Q: The target is the molybdopterin synthase sulfur carrier subunit from Panagrolaimidae: MTFEVHILLFGSARELAGNDRIKINVKPQTTTAEIVHEISEKYPILKEIAPHCVLAVGERYRHHHERLFLESSTEIALIPPISGG

The starting antibody Fv, numbered sequentially along each chain, is: VH: EVKLVESGGGLVQPGGSRKLSCAASGFTFSDYNMAWVRQAPGKGPEWVAFIDYDGDSTYYADTVTGRFTISRENAKNTLYLEMSSLRSEDTAMYYCAREEIKNNQPSGLAYWGQGTSVTVSS VL: DVVMTQTPLSLPVSLGDQASISCRSSQSLLDSDSSSLLHWYLQKPGQSPKLLIYKASNRASGVPDRFSGSGSGTDFTLKISRVEAEDLGVYFCSQEDGFSYTFGGGTKLEIK

Predicted complex (target, then binder):
Amino acid sequence: MTFEVHILLFGSARELAGNDRIKINVKPQTTTAEIVHEISEKYPILKEIAPHCVLAVGERYRHHHERLFLESSTEIALIPPISGG
Amino acid sequence: EVKLVESGGGLVQPGGSRKLSCAASGFTFSDYNMAWVRQAPGKGPEWVAFIDYDGDSTYYADTVTGRFTISRENAKNTLYLEMSSLRSEDTAMYYCAREEIKNNQPSGLAYWGQGTSVTVSS
Amino acid sequence: DVVMTQTPLSLPVSLGDQASISCRSSQSLLDSDSSSLLHWYLQKPGQSPKLLIYKASNRASGVPDRFSGSGSGTDFTLKISRVEAEDLGVYFCSQEDGFSYTFGGGTKLEIK
Repeated sequence: MTFEVHILLFGSARELAGNDRIKINVKPQTTTAEIVHEISEKYPILKEIAPHCVLAVGERYRHHHERLFLESSTEIALIPPISGG
Repeated sequence: EVKLVESGGGLVQPGGSRKLSCAASGFTFSDYNMAWVRQAPGKGPEWVAFIDYDGDSTYYADTVTGRFTISRENAKNTLYLEMSSLRSEDTAMYYCAREEIKNNQPSGLAYWGQGTSVTVSS
Repeated sequence: DVVMTQTPLSLPVSLGDQASISCRSSQSLLDSDSSSLLHWYLQKPGQSPKLLIYKASNRASGVPDRFSGSGSGTDFTLKISRVEAEDLGVYFCSQEDGFSYTFGGGTKLEIK
């Protein structure tokens, strides 16, 4: 079962997408790597930067392979590297 | 009481195929992620495959990718491992295991079956 | 890939001794909340593995308090304060990374 979440975009991710947020469908149990992959599949403009971004889930920066437990209210942000990325 | 019972093992020639089953009881099977783990004689366990609670996501060890398929039938409380292109290095005891989740954290493989033996021999 | 290294490979003991088993990972096992995703199992002769310790230091249900786990990041230790006959067997550490698992090669706890 999947549900829709919003991903807040910052920095170069926001600039490339032309929007401050995007939507993806997620499962309640997933990983940061799988969210990054889903972003890349649904929004190809982000494919080259997304693996280099930090994902914030529930106000915590998550490790790339970390297991995640999501709800529709979960806040998710894609944060690109700042200096030289 | 949580119970996992594997079946379907046996002797198979190299290049052959085999389908393993794991019958689950004593818990709500569809609430839990499941794994297959194998253990060659005299060696430590080796994770083989993982499937999430609803069967939509599957993951494989590099050693079996493309040859093995994990699946589940939640209505029948049964986990499966389809094995093809079998090699001598696939000889092992095959266990199904239930992943434990506590406080939204993976907490190990808490329940294992007794295993079913697969021998790949020419 | 993460490599899990256990030492010693064999640990001869007398009943009642303290035992200490080491597990080292090639990469940090810390989660974003500083938990270590490191687990310990005991496999008695002729049996499947049984979970003893999860997330480095938490005893699984029914595990006696003579078992304790410690460590963080890359270096982990399992201690048995007073070895009993039922504790003999092979101990494995494991880690998980996303949905994959890696096990150590094992430490055999046996009578001198």

A: All structures and binding outcomes here are computational predictions, and none has been measured.

Q: The first round combines VH D52K, VH N104D and VL S32D. VH D52 forms a salt bridge with target K27, and VH N104 rests on target F69. VL S32 lies against target R60 and R62 and hydrogen-bonds to E66. Can these edits be regarded as beneficial?

A: No, they are predicted to be detrimental. No reliable pose emerges. Putting lysine beside target K27 may cause repulsion, but the three effects cannot be separated.

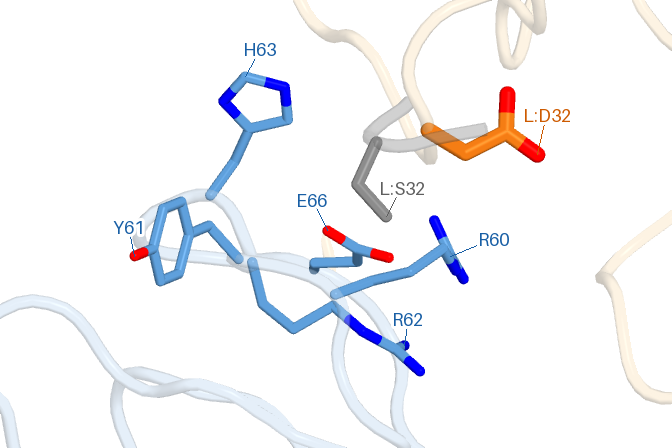
VL S32D, with the old side chain gray, the new one orange, and target R60, Y61, R62, H63 and E66 blue. Each close-up shows one of several predicted models, with close polar atoms joined by dashes; the discussion ignores those that don't recur across predictions.

Q: VL D33, in CDR-L1, only grazes target R60. Is VL D33E an improvement over the start?

A: Yes, a predicted improvement, and it becomes the running best. The glutamate lies against target R60 and forms a salt bridge with R62, probably because its extra carbon carries the charge farther. VL S32 also gains a hydrogen bond to target R62, and VL F99 picks up target Q29.

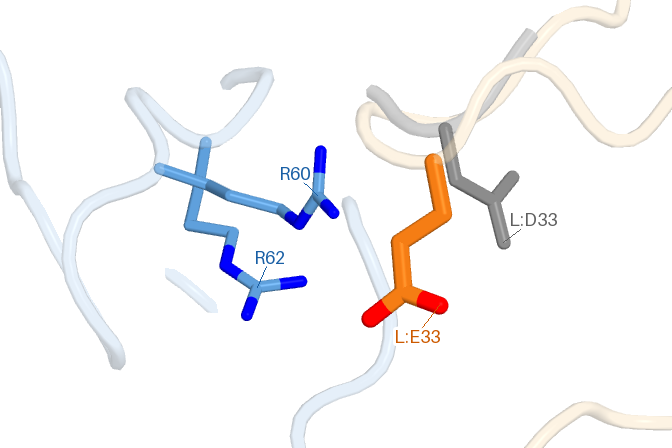
VL D33E beside target R60 and R62.

Q: VL S32 now hydrogen-bonds to target R62 and E66, while VL E33 pairs with that same arginine. With VL S32Y and E33Q, would the complex be more or less stable?

A: Much less stable, by prediction, with no dependable pose. Tyrosine may crowd the serine's site, and glutamine gives up the charge. Either could be responsible.

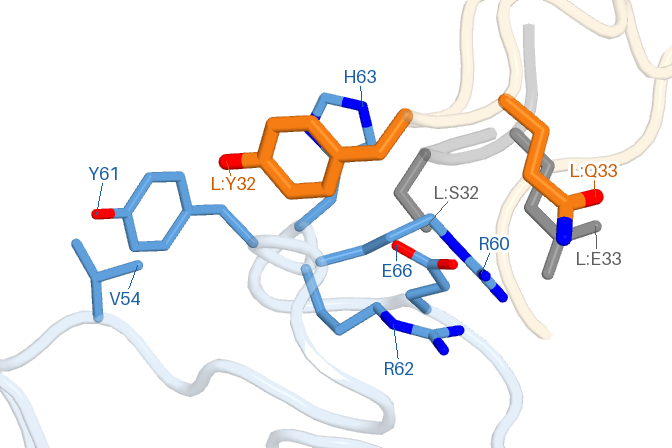
VL S32Y and E33Q near target R60, Y61, R62, H63 and E66.

Q: VL E33D shortens the partner of target R62 again, and VL F99A removes a CDR-L3 ring lying across target Q29, T30, T31 and R67. Is binding tighter, looser or the same?

A: Far looser, as computed, and the binder cannot be placed with confidence. The reversion undoes an earlier gain, and losing the ring plausibly adds to the cost.

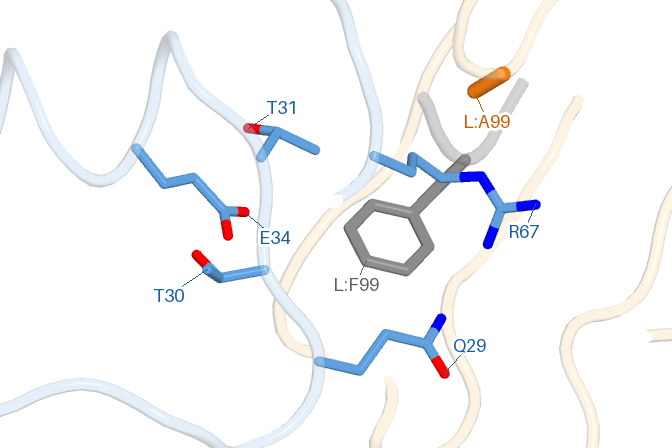
VL F99A facing target Q29, T30, T31, E34 and R67.

Q: VH N104, in CDR-H3, rests on target F69, and VL D31 sits near the like-charged target E66. Are VH N104R and VL D31N beneficial together?

A: Yes, they are predicted to help, and both join the running best. The arginine keeps the contact with target F69, hydrogen-bonds to its backbone and forms a salt bridge with target E71. The asparagine only brushes target H63 and E66. The gain could reflect new bonds, relief of repulsion, or both.

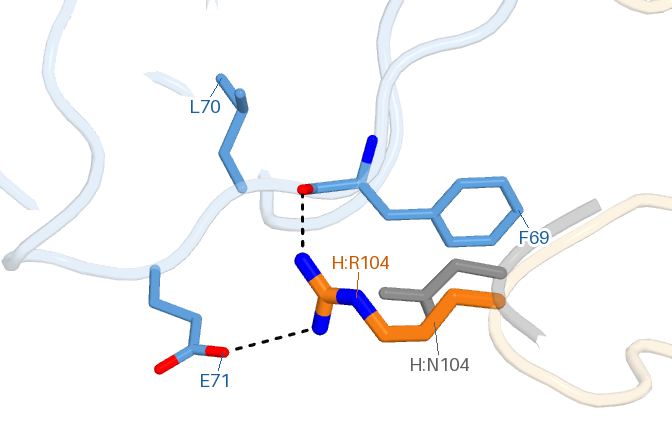
VH N104R beside target F69, L70 and E71.

Q: VL S32 now makes hydrogen bonds with target R60, Y61 and E66. Does VL S32R improve on the running best?

A: No, it is a large predicted step backward, without a trustworthy pose. Although target E66 offers an opposite charge, arginine is probably too bulky for this closely bonded site.

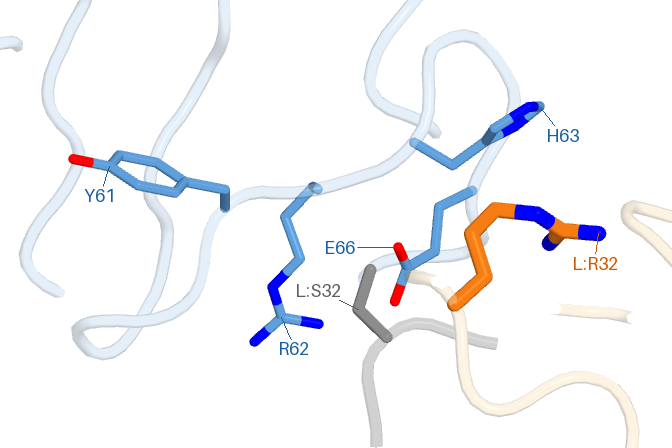
VL S32R among target Y61, R62, H63 and E66.

Q: VH Y59, in CDR-H2, leans on target E34 and hydrogen-bonds to it, while VL L30 skims target H63. Would VH Y59V with VL L30I make the complex more or less stable?

A: Less stable in the model. The isoleucine still skims target H63, but the valine has no lasting contact. VH S57 gains a hydrogen bond to target K27, while VH D56 loses its salt bridge there and VL F99 loses target Q29. Valine's inability to bond with target E34 is a plausible cause, though not an isolated one.

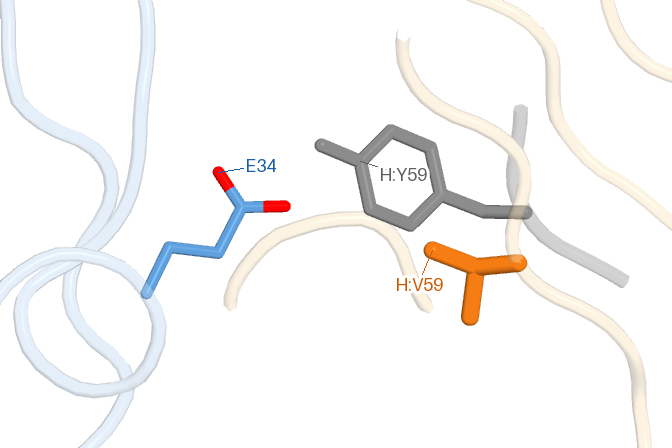
VH Y59V near target E34.

Q: VL F99 spans target Q29, T30, T31 and R67. What is the verdict on VL F99V alone?

A: Much looser predicted binding. Valine reaches only target R67. VL G98 loses its backbone bond to target H65, and VH D54 its bond to target M1, although VH S57 gains one to target E34. The broad ring seems both to cover this surface and to keep other contacts aligned.

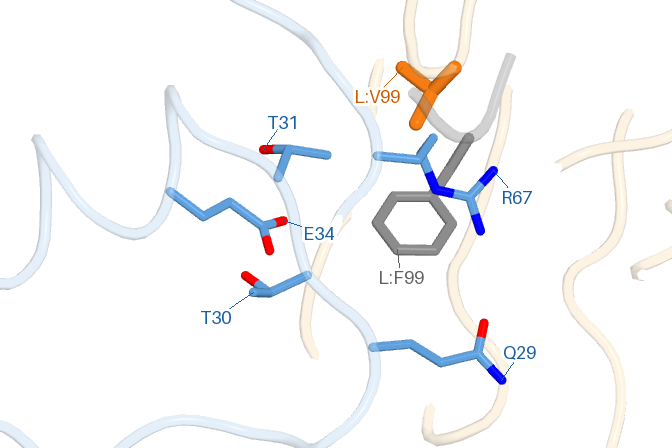
VL F99V facing target Q29, T30, T31, E34 and R67.

Q: VH P106, in CDR-H3, nestles against target R67 and F69. Does VH P106H benefit engagement?

A: No, it is predicted to be strongly detrimental. The pose is too uncertain to read, but histidine may fit poorly where the compact proline sits, or leave the loop more flexible.

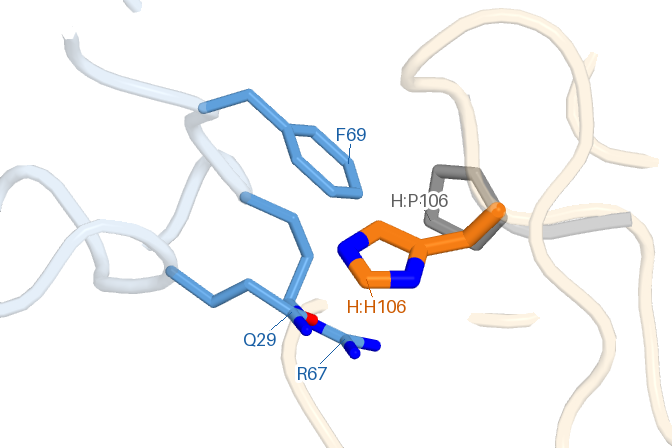
VH P106H near target Q29, R67 and F69.

Q: VH D56, in CDR-H2, lies against target K27 and forms a salt bridge with it. Is VH D56W an improvement?

A: No, the prediction is a long step backward, with no settled pose. Tryptophan removes the charge and adds bulk, and either may hurt beside this lysine.

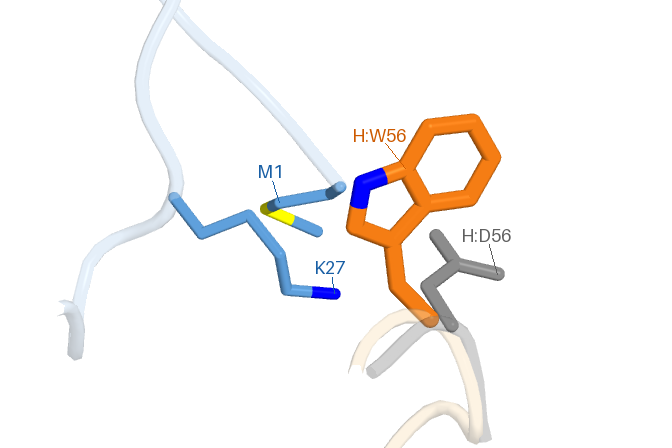
VH D56W laid onto the earlier design's pose, with target M1 and K27.

Q: VL S36N and L37S in CDR-L1, with VL S100T in CDR-L3, change residues that have no persistent target contact. Is the complex more or less stable?

A: More stable, as modelled, so all three enter the running best. The new residues make no steady contact either, so contacts do not explain the gain. An effect on loop shape is possible.

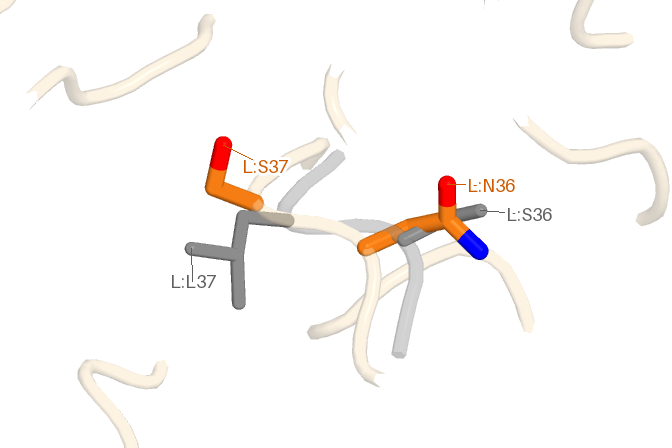
VL S36N and L37S, with no target residue close enough to draw.

Q: VH Y53 grazes target M1 and P28, and VL N31 now rests against target E66. Do VH Y53V and VL N31A give tighter, looser or the same binding?

A: Looser, by prediction. The valine has no regular partner, and the alanine only brushes target H63 and E66. VL S32 and E33 lose their hydrogen bond and salt bridge to target R62. The asparagine may help position CDR-L1, though the VH edit could contribute too.

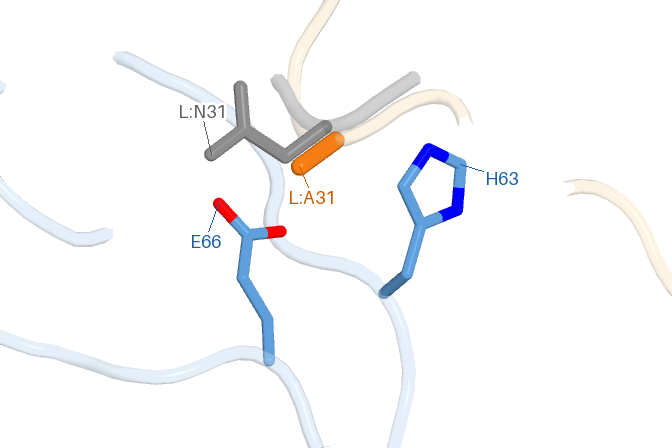
VL N31A beside target H63 and E66.

Q: VH Y59 hydrogen-bonds to target E34, and VL E33 contacts target R60 and pairs with R62. Can VH Y59F with VL E33W be called beneficial?

A: No, the pair is computed to be very detrimental. Phenylalanine hardly reaches target E34, and tryptophan lies against both arginines without a salt bridge. VL S32 loses hydrogen bonds to target R62 and E66, and VL N31 slips off target E66. Aromatic surface apparently cannot replace these polar bonds, though each edit's share is unknown.

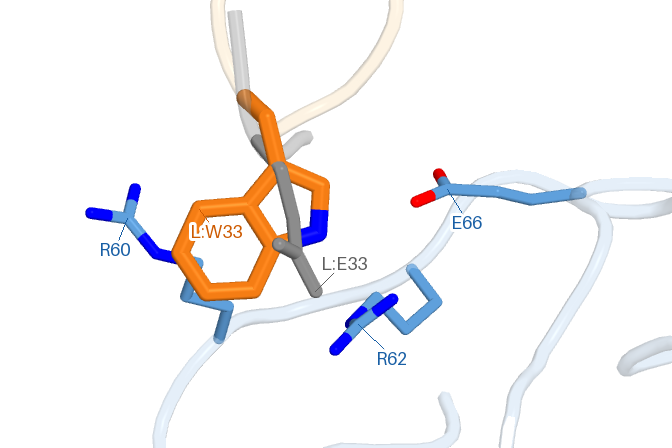
VL E33W near target R60, R62 and E66.

Q: VL Y101, in CDR-L3, lightly touches target R67. Is VL Y101R better than the running best?

A: No, it is a predicted step backward. The new arginine puts positive charge near target R67. VL G98 loses its backbone bond to that residue, and VL F99 loses target Q29, which suggests that repulsion shifts the loop.

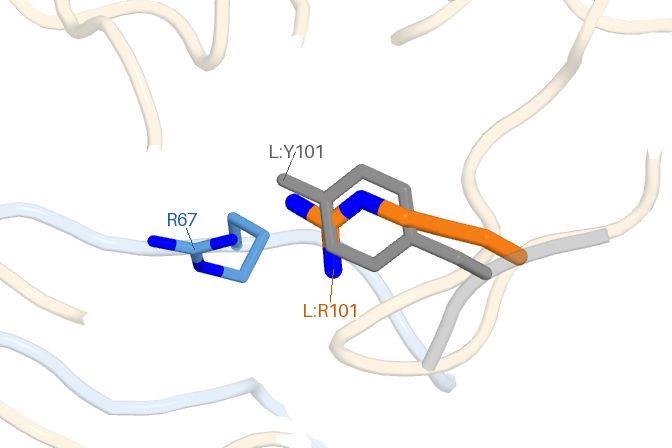
VL Y101R beside target R67.

Q: VH R104 lies on target F69 and bonds to its backbone, while VL F99 covers target Q29, T30, T31 and R67. Would VH R104N with VL F99Y raise or lower stability?

A: The complex is expected to be less stable. The asparagine still touches target F69 but lacks the hydrogen bond, and the tyrosine retains only target T31 and R67. VH Y53 gains contact with target K27, while VH Y59 loses its packing against target E34. Both the shorter side chain and the added hydroxyl may matter.

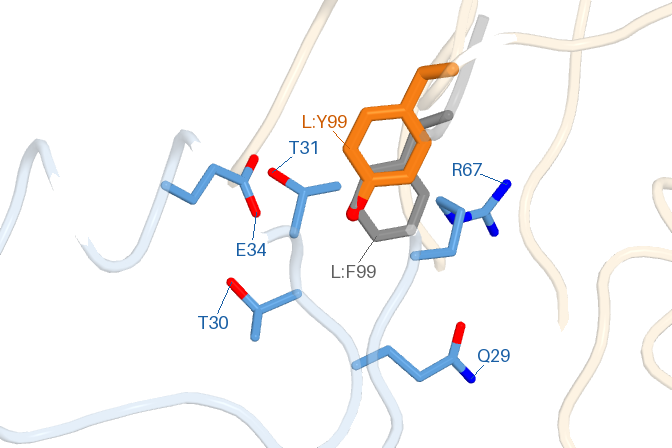
VL F99Y facing target Q29, T30, T31, E34 and R67.

Q: Which design is best overall?

A: The one carrying VH N104R and VL D31N, D33E, S36N, L37S and S100T. It is predicted to bind far better than the start, with moderate confidence in its interface: VH: EVKLVESGGGLVQPGGSRKLSCAASGFTFSDYNMAWVRQAPGKGPEWVAFIDYDGDSTYYADTVTGRFTISRENAKNTLYLEMSSLRSEDTAMYYCAREEIKNRQPSGLAYWGQGTSVTVSS VL: DVVMTQTPLSLPVSLGDQASISCRSSQSLLNSESSNSLHWYLQKPGQSPKLLIYKASNRASGVPDRFSGSGSGTDFTLKISRVEAEDLGVYFCSQEDGFTYTFGGGTKLEIK

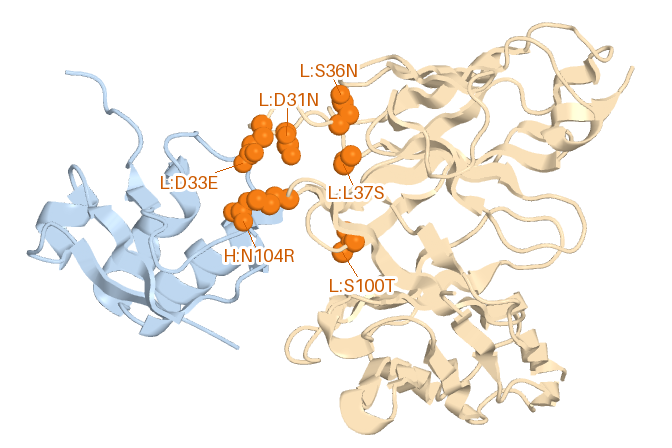
The final complex, with the target pale blue, the binder pale orange and side chains that differ from the start as orange spheres.

Q: What does this target want from a binder?

A: In CDR-L1, the predictions favor glutamate at VL 33 to reach target R62, and a small, hydrogen-bonding serine at VL 32. They favor phenylalanine at VL 99 across target Q29 to T31 and R67, and proline at VH 106 against target R67 and F69.

Combined edits give less direct support for neutral asparagine at VL 31 beside target E66, arginine at VH 104 reaching the backbone of target F69, and tyrosine at VH 59 bonding to target E34. The modelled interface also includes unedited contacts, such as VH E99 with target R67, VH N33 with target Q29, and the VL G98 backbone with target H65 and R67.

The predictions argue against bulky replacements at VL 32, VH 56 and VH 106, against shrinking VL 99, and against positive charge at VL 101 beside target R67.